The target was a TIGR02444 family protein from Alteromonadaceae.

Target sequence: MNLNADTFWQYSLEIYGRDGVSEQALLLQDEFQVNVNMLLLLCWCLDNGMIVTLNQWQVLHAAIADTDTQLASHRGKRRDAKAASPFNQKAYEALKQEELAIEMQQQEALTTMFNRLTVESVPVKGVNGSVAGFVNLFKLRQQPAAVKRITAVIQSLQAGQ

Starting minibinder sequence (63 residues): METELEKRFYREFREKYEELRRKGEPEEALEDLEFIYELKMRLQGISEEGFKRIAERVKKEFE

This is the structural model for those sequences.
């Protein structure tokens, strides 16, 4: 089954809005440089029985390199605007909307590449080999705090049914 | 092997571990499998000590 960008965006809004998920995702991003859109794709794969290999995660990560560069730069501007004195709420909100647009572009790139991969599908939902590849890609295997945060995000999938 | 849930995880993990060993899969595949089962057990409420006992038991059986 192909994953279109609109479906993935709506899924992402649902998951990210679950209790505690955004906090854990942002800590993973800030402390361990985990890409949040790739984390959300991991969640989708576990919910849909898709098994992504380390090599496939590497291809996906490469496909979003341009938007990662844009996001890193843009987040710097947003942080500067947040810390500015005096604070300009309108400018800050505009930067947040621009950042959101780049996030959507990243999801378009991610789903486009995902649909080109031959990803193994199994009928059983839940933890599978995708998680092992994911933590290996971001070098998290030996980072207990990171594994704990990923576990919390995955646990939210079970609670949401 | 105290609980039925722990017994189930032991059987599942052992079966998959044996299969990977039989196929001659590299050590990295065994490590990935162990990580996957650590996460599965944690999500079902099995303690870290429970996981470690199961994992060490299985690995020792195939030394």
């Amino acid at each position: 089954m192909n994953l279109n960008a609109d479906t993935f965006w709506q899924y992402s809004l649902e998951i990210y809005g679950r209790d505690g998920v955004s906090e854990q995702a942002l800590l993973l991003q800030d402390e361990f440089q985990v890409n949040v859109n790739m984390l959300l794709l991991l969640c989708w794969c576990l919910d849909n029985g898709m098994i992504v290999t380390l090599n496939q995660w590497q291809v996906l990560h490469a496909a979003i390199a341009d938007t990662d560069t844009q996001l890193a730069s843009h987040r710097g501007k947003r942080r500067d605007a947040k810390a500015a004195s005096p604070f300009n709420q309108k400018a800050y909100e505009a930067l947040k909307q621009e950042e959101l647009a780049i996030e959507m572009q990243q999801q378009e790139a991610l789903t486009t590449m995902f649909n080109r991969l031959t990803v193994e599908s199994v009928p059983v939902k839940g933890v599978n080999g995708s998680v092992a590849g994911f933590v290996n890609l971001f070098k998290l295997r030996q980072q207990p705090a990171a594994v704990k945060r990923i576990t919390a995000v995955i646990q939210s999938l079970q609670a949401g049914q | 092997m105290e609980t039925e849930l722990e017994k189930r995880f032991y059987r599942e993990f052992r079966e998959k571990y044996e299969e990977l060993r039989r196929k001659g899969e590299p050590e990295e595949a065994l490590e990935d499998l162990e990580f996957i089962y650590e996460l599965k057990m944690r999500l079902q409420g099995i303690s870290e000590e429970g996981f470690k006992r199961i994992a060490e038991r299985v690995k020792k059986e195939f030394e």

All structures and binding effects described here were computed, and only experiments could confirm them.

## Variant 1: D32Y

The mutation D32Y, in binder helix 2, ranked far lower than the starting design, which served as the parent. D32 had rested against target A132, hydrogen-bonded to N136 and formed a salt bridge with R141. With tyrosine, the binder could not be reliably placed on the target. The large, neutral ring probably fitted poorly where a short carboxylate had met polar partners.

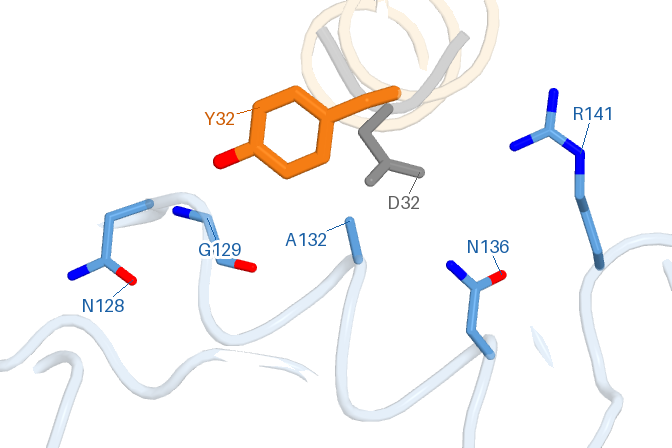
Binder mutation D32Y with target N128, G129, A132, N136 and R141, showing the old side chain in gray, the new one in orange and target residues in blue. Here and below, any dashes link polar atoms that lie close in one sampled model; the discussion ignores those that don't recur across predictions.

## Variant 2: I36H, R42M and L43S

Together, I36H, R42M and L43S in helix 2 had a strongly negative predicted effect. In the parent, I36 lay against target N128, G129 and A132, R42 against target T151, and L43 against target T151, I154 and Q155. No dependable binding geometry emerged for the variant. Replacing aliphatic side chains with more polar ones may have loosened the interface, although no single mutation could be blamed.

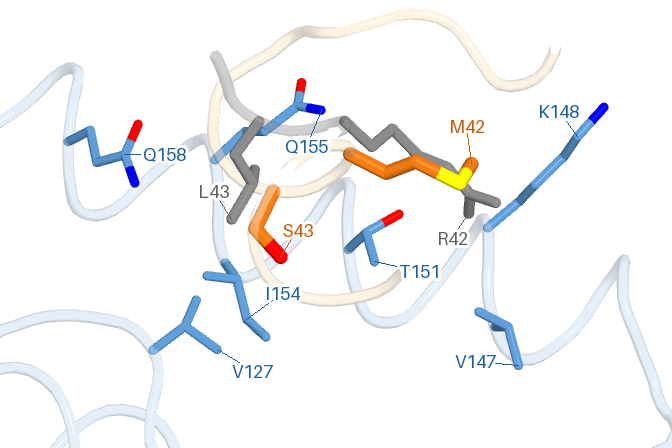
Binder mutations L43S and R42M, with target residues including T151, I154 and Q155.

## Variant 3: E31W, I36L and L43A

A variant carrying E31W, I36L and L43A was predicted to bind more weakly than the parent. Binder E31 had made a backbone hydrogen bond to target R141, whereas W31 leaned on target V135, R141 and V147. Binder L36 touched target V127 and N128, giving up G129 and A132, and the small A43 met only target Q158. The binder also shifted: its E28 reached target R141, while its F35 lost target A132 and R141. The new contacts apparently did not repay those lost.

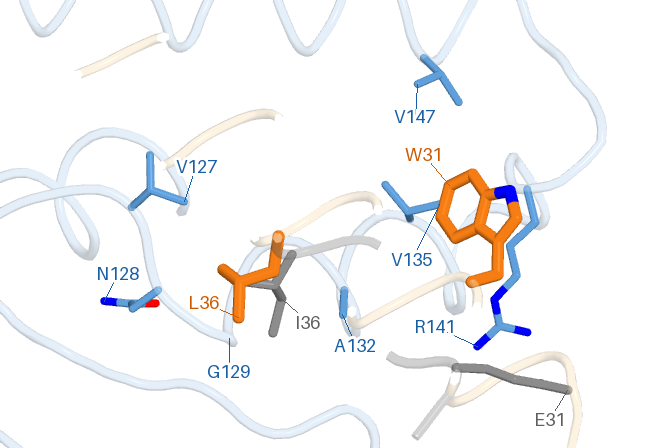
Binder mutations I36L and E31W, with target residues including V127, N128, V135, R141 and V147.

## Variant 4: L43E

On its own, L43E ranked far lower than the parent. The leucine, near the end of helix 2, had contacted target T151, I154 and Q155. Glutamate instead touched and hydrogen-bonded to target Q158, and binder L39 lost its contact with target T151. An added hydrogen bond thus seemed a poor exchange for nonpolar contact along this target helix.

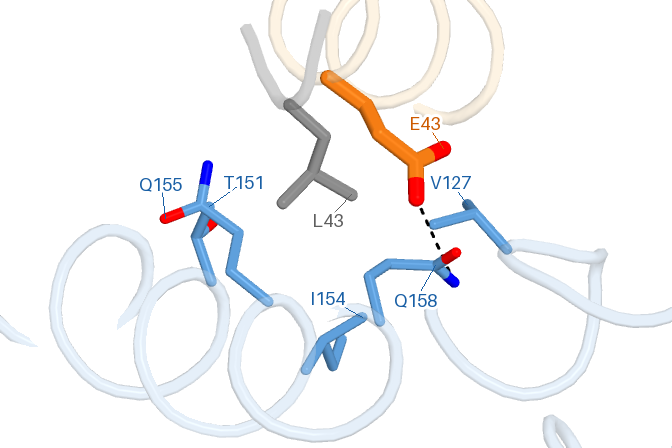
Binder mutation L43E with target V127, T151, I154, Q155 and Q158.

## Variant 5: E31A, D32E and F35V

The predicted effect of combining E31A, D32E and F35V was strongly negative. All three original residues had engaged target R141, with D32 also meeting target A132 and N136, and F35 covering target V131, A132, V135 and V147. The variant's position on the target was uncertain. A longer acid at 32 or a smaller side chain at 35 could have contributed, but their effects were not separated.

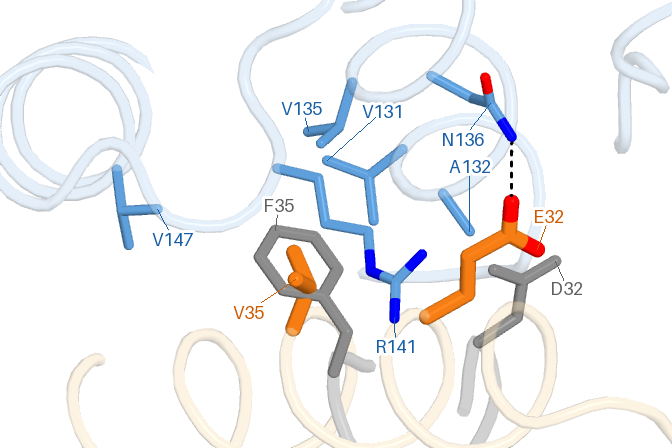
Binder mutations F35V and D32E with target V131, A132, V135, N136, R141 and V147.

## Variant 6: F35S

With F35S alone, the design was predicted to bind far more weakly than the parent. The phenyl ring had covered the nonpolar patch of target V131, A132, V135 and V147, as well as R141, and the serine variant yielded no trustworthy complex. A small hydroxyl-bearing side chain presumably could not shield this hydrophobic surface from water.

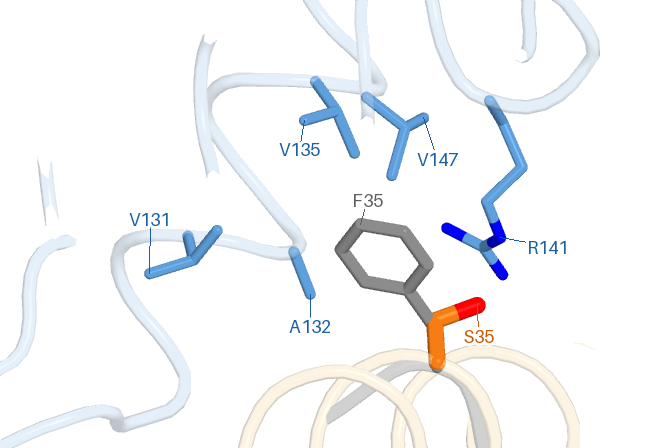
Binder mutation F35S, overlaid on the parent's pose, with target V131, A132, V135, R141 and V147.

## Variant 7: D32V

D32V ranked far lower than the parent. Valine is close to aspartate in size but can form neither the hydrogen bond to target N136 nor the salt bridge with target R141, and the variant had no well-defined placement. Taken with D32Y, this suggested that polar chemistry mattered at binder position 32, beyond any limit on bulk.

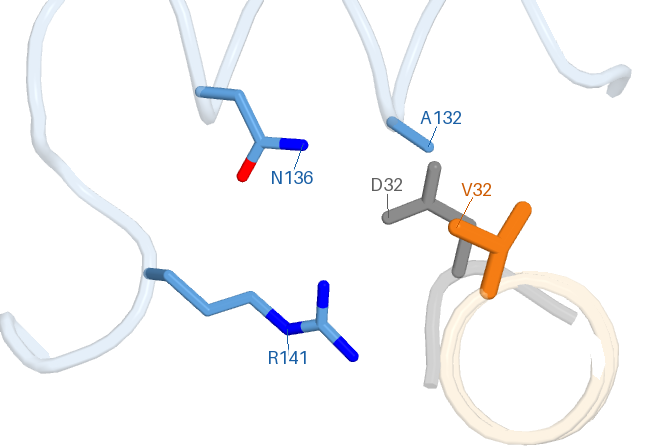
Binder mutation D32V with target A132, N136 and R141.

## Variant 8: R42F

The helix 2 mutation R42F had a positive predicted effect. Phenylalanine kept the contact that arginine had made with target T151, and binder I36 gained a contact with target V127. An uncharged ring may have suited the threonine methyl group and its surroundings better than a flexible, charged side chain. R42F was carried forward in the new parent.

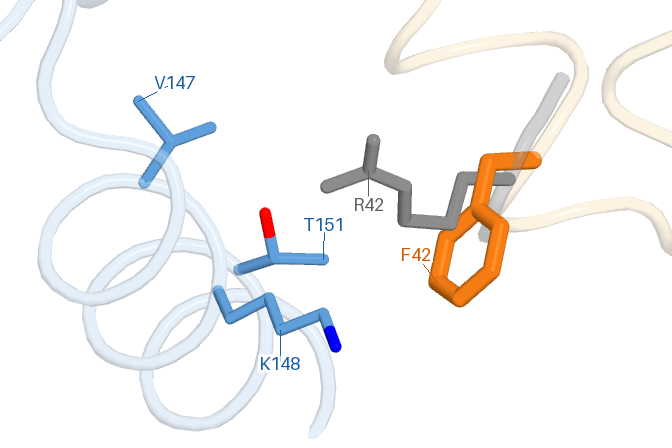
Binder mutation R42F with target V147, K148 and T151.

## Variant 9: E49R

Adding E49R, in helix 3, gave a variant predicted to bind more tightly than the R42F parent. Neither glutamate nor arginine made a persistent contact with the target, so the contacts did not explain the gain. The charge reversal may have acted through the binder's own fold or longer-range electrostatics. The parent now carried R42F and E49R.

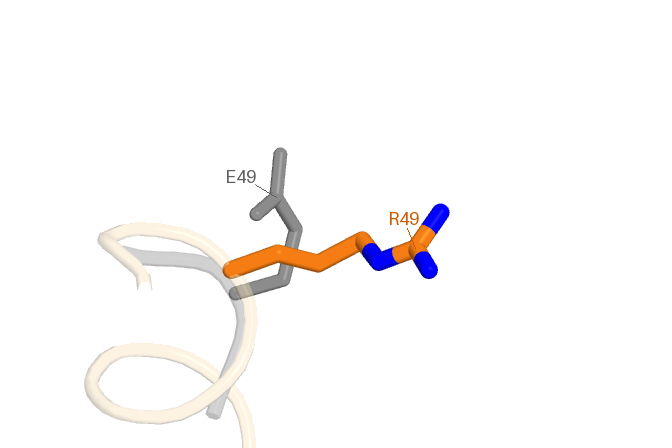
Binder mutation E49R, with no target residue near enough to be drawn.

## Variant 10: E31D, D32N and L39V

The combination of E31D, D32N and L39V ranked far lower than the parent. Binder D31 kept the backbone hydrogen bond to target R141, and N32 hydrogen-bonded to target N136 and R141 but lacked the salt bridge. Binder V39 retained target V127 while losing V131 and T151.

Elsewhere, binder L43 gained target T151 and I154, but I36 lost target V127 and A132, and K40 lost its hydrogen bond to the target V127 backbone. These chemically conservative mutations appeared to disturb the fit along much of helix 2.

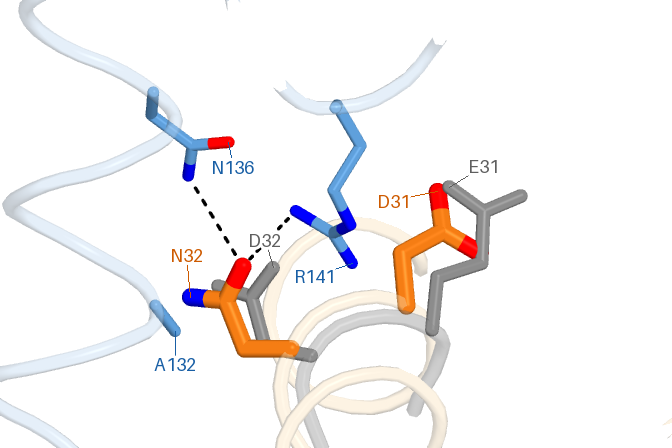
Binder mutations D32N and E31D with target A132, N136 and R141.

## Variant 11: E12A

For E12A, in binder helix 1, the predicted effect was negative. Position 12 had no lasting contact with the target before or after the mutation, so the interface offered no explanation. E12 was retained.

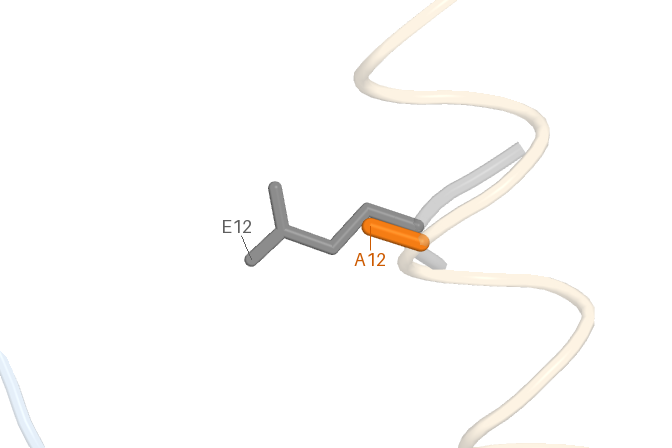
Binder mutation E12A, with no target residue within drawing range.

## Variant 12: L39V

When L39V was made alone, the design was predicted to bind far more weakly than the parent. Leucine had spanned target V127, V131 and T151, whereas the shorter valine reached only V127. Binder I36 also lost target V127, and binder K40 lost its hydrogen bond to that residue's backbone. In this parent, the reach of leucine seemed important, and its loss could have accounted for much of the decline in variant 10.

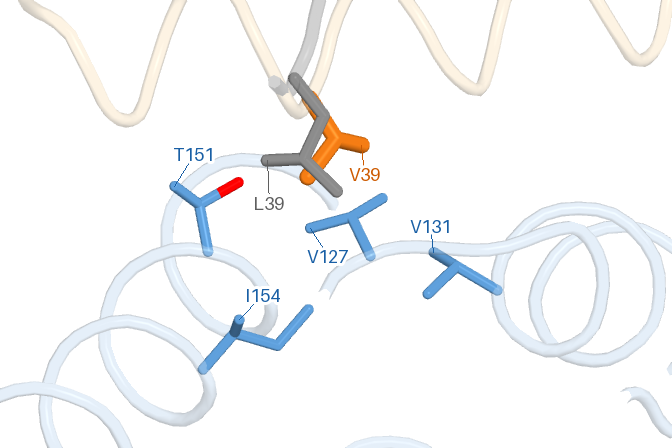
Binder mutation L39V with target V127, V131, T151 and I154.

## Variant 13: E28L, D32E and K40D

E28L, D32E and K40D, all in helix 2, jointly had a strongly negative predicted effect. In the parent, E28 had no regular target partner, D32 engaged target A132, N136 and R141, and K40 touched target V127 and hydrogen-bonded to its backbone. The variant could not be positioned with confidence. Glutamate may have misplaced the carboxylate at 32, and aspartate lacks lysine's reach and hydrogen-bond donor, but neither change was tested alone.

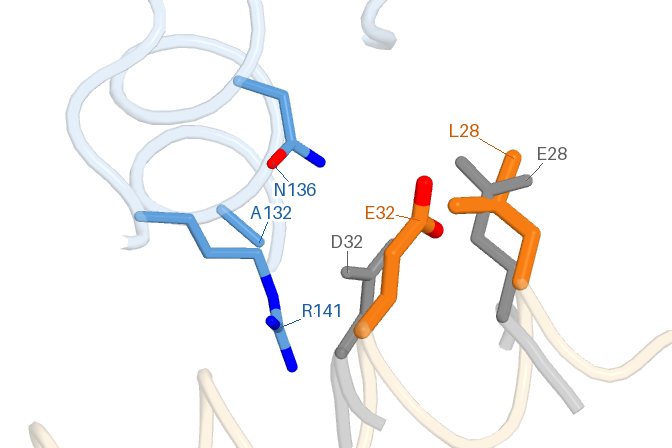
Binder mutations D32E and E28L with target A132, N136 and R141.

## Variant 14: I36F

The I36F variant ranked far lower than the parent. Isoleucine had nestled against target V127, N128, G129, V131 and A132, where a loop runs into a helix. With phenylalanine, no reliable bound arrangement was found. The rigid ring was probably too bulky for such a close approach to the target backbone.

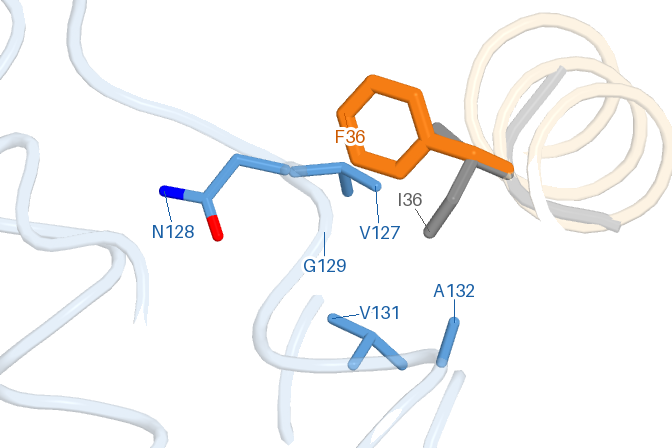
Binder mutation I36F, overlaid on the parent's pose, with target V127, N128, G129, V131 and A132.

## Variant 15: E31D, F35W and L39T

A variant with E31D, F35W and L39T was predicted to bind far more weakly than the parent. Binder E31 had made a backbone hydrogen bond to target R141, while F35 and L39 had shared the surface around target V131. The variant's binding mode was unresolved. Tryptophan may have crowded this surface, and threonine brought a hydroxyl group to it, though the individual costs remained unknown.

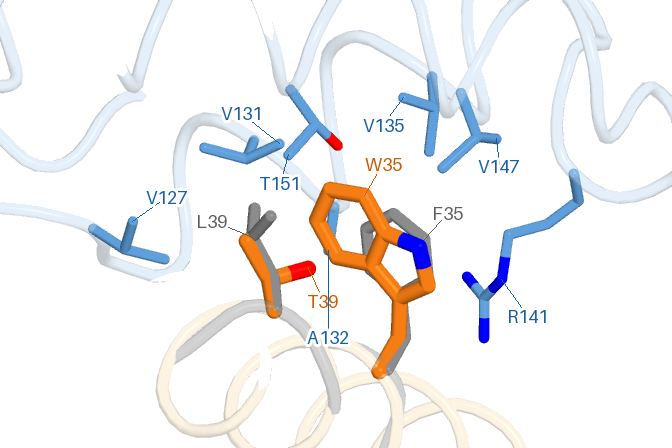
Binder mutations F35W and L39T, overlaid on the parent's pose, with target residues including V127, V131, V135 and V147.

## Variant 16: L43R

L43R had a strongly negative predicted effect. In this parent, the leucine's only consistent partner was target Q155, yet the arginine variant gave no credible placement. Because glutamate had also fared badly here, binder position 43 seemed to prefer a nonpolar side chain to a charge of either sign.

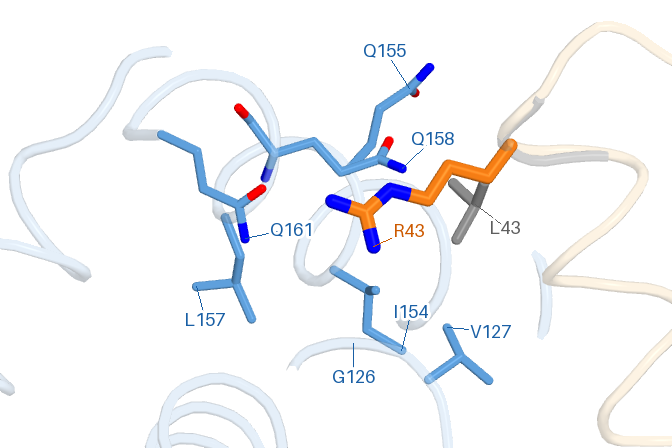
Binder mutation L43R, overlaid on the parent's pose, with target residues including V127, I154, Q155 and Q158.

## Variant 17: I46V

The ranking was essentially unchanged by I46V, in the loop between binder helices 2 and 3. Neither side chain made sustained contact with the target, consistent with little effect from so small a trim. The parent kept I46.

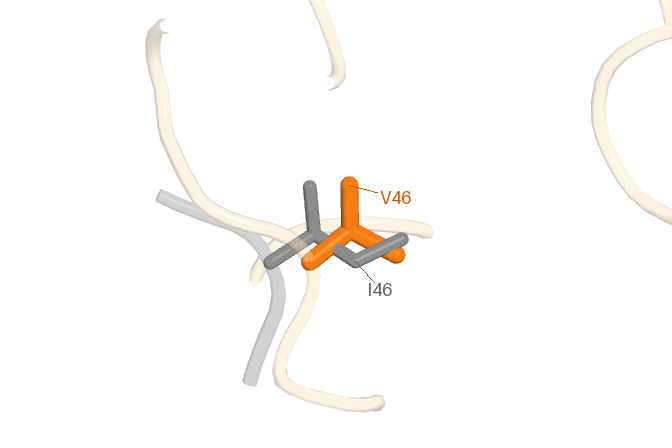
Binder mutation I46V, with no target residue close enough to appear.

## Variant 18: F35I, L39V and E48Y

With F35I, L39V and E48Y together, the design ranked higher than the parent. Binder I35 kept target A132, V135 and R141 but released V131 and V147, while V39 touched target V127 and V131 without reaching T151. In helix 3, where E48 had lacked a stable partner, Y48 met target P144. Binder E38 and F42 both gained target V147, and E31 settled against target R141. Binder D32 lost its salt bridge with R141, and I36 lost target V127 and A132.

L39V had been strongly unfavorable alone, so its effect apparently depended on its companions. Smaller side chains at 35 and 39 may have let helix 2 seat differently while tyrosine extended the interface, but no one mutation could be credited. All three were carried forward.

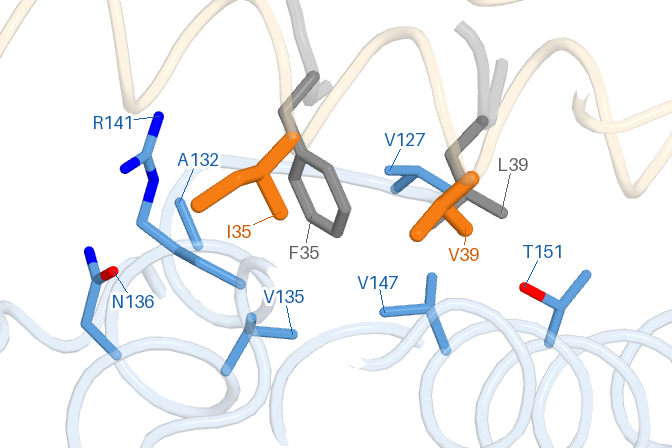
Binder mutations F35I and L39V with target V127, A132, V135, N136, R141, V147 and T151.

## Variant 19: I36T, V39F and Y48W

Introducing I36T, V39F and Y48W gave a variant predicted to bind far more weakly than the new parent. Binder F39 extended beyond target V127 and V131 to V135, V147, I150 and I154. Binder W48 stayed on target P144, and L43 gained target V127. However, binder T36 kept only target N128, E31 no longer rested on target R141, and D32 lost its hydrogen bond to target N136. The large ring may have gained its contacts at the expense of the fit near 31 and 32, though the other mutations could also have contributed.

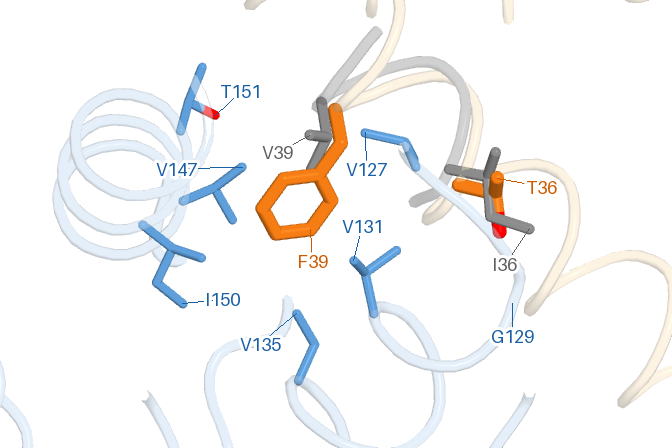
Binder mutations V39F and I36T with target V127, G129, V131, V135, V147, I150 and T151.

## Final design and target preferences

Variant 18 was the best design overall, differing from the start by F35I, L39V, R42F, E48Y and E49R. It ranked far higher than the starting design, and its interface was predicted with confidence.

Final sequence: METELEKRFYREFREKYEELRRKGEPEEALEDLEIIYEVKMFLQGISYRGFKRIAERVKKEFE

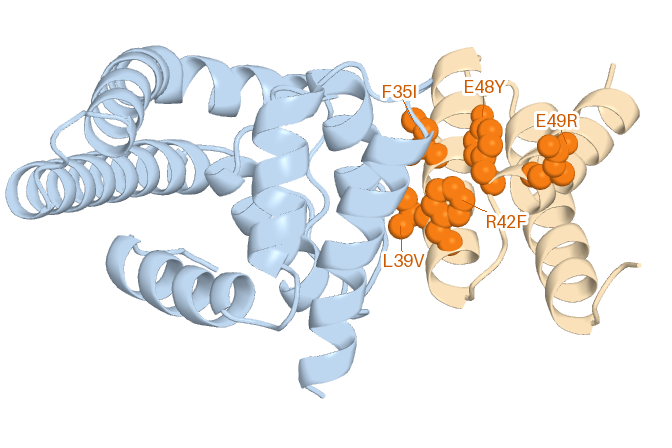
The whole final complex, with the target in pale blue, the binder in pale orange and side chains that differ from the start as orange spheres.

The predictions favored a largely nonpolar face on binder helix 2. In the final design, I35 lay against target A132, V135 and R141, I36 against target N128 and G129, and V39 against target V127 and V131. Further along, F42 covered target V147, K148 and T151, and L43 covered target T151, I154 and Q155. Binder D32 touched target A132 and hydrogen-bonded to N136, although its salt bridge was dispensable in this setting. Around the edges, binder E31, E38, K40 and Y48 met target R141, V147, V127 and P144, respectively.

The preferred pattern was therefore aspartate at binder position 32, isoleucine at 36, an aromatic ring at 42 and leucine at 43. Positions 35 and 39 appeared to need matched hydrophobic residues, either phenylalanine with leucine or, better, isoleucine with valine in the presence of Y48. Away from the interface, the predictions favored arginine at 49 and keeping glutamate at 12.

They argued against tyrosine or valine at 32, serine at 35, phenylalanine at 36, either charge at 43, and shortening L39 by itself. Variants with tryptophan at 35 or phenylalanine at 39 also ranked far lower, although those residues were tested only alongside other mutations.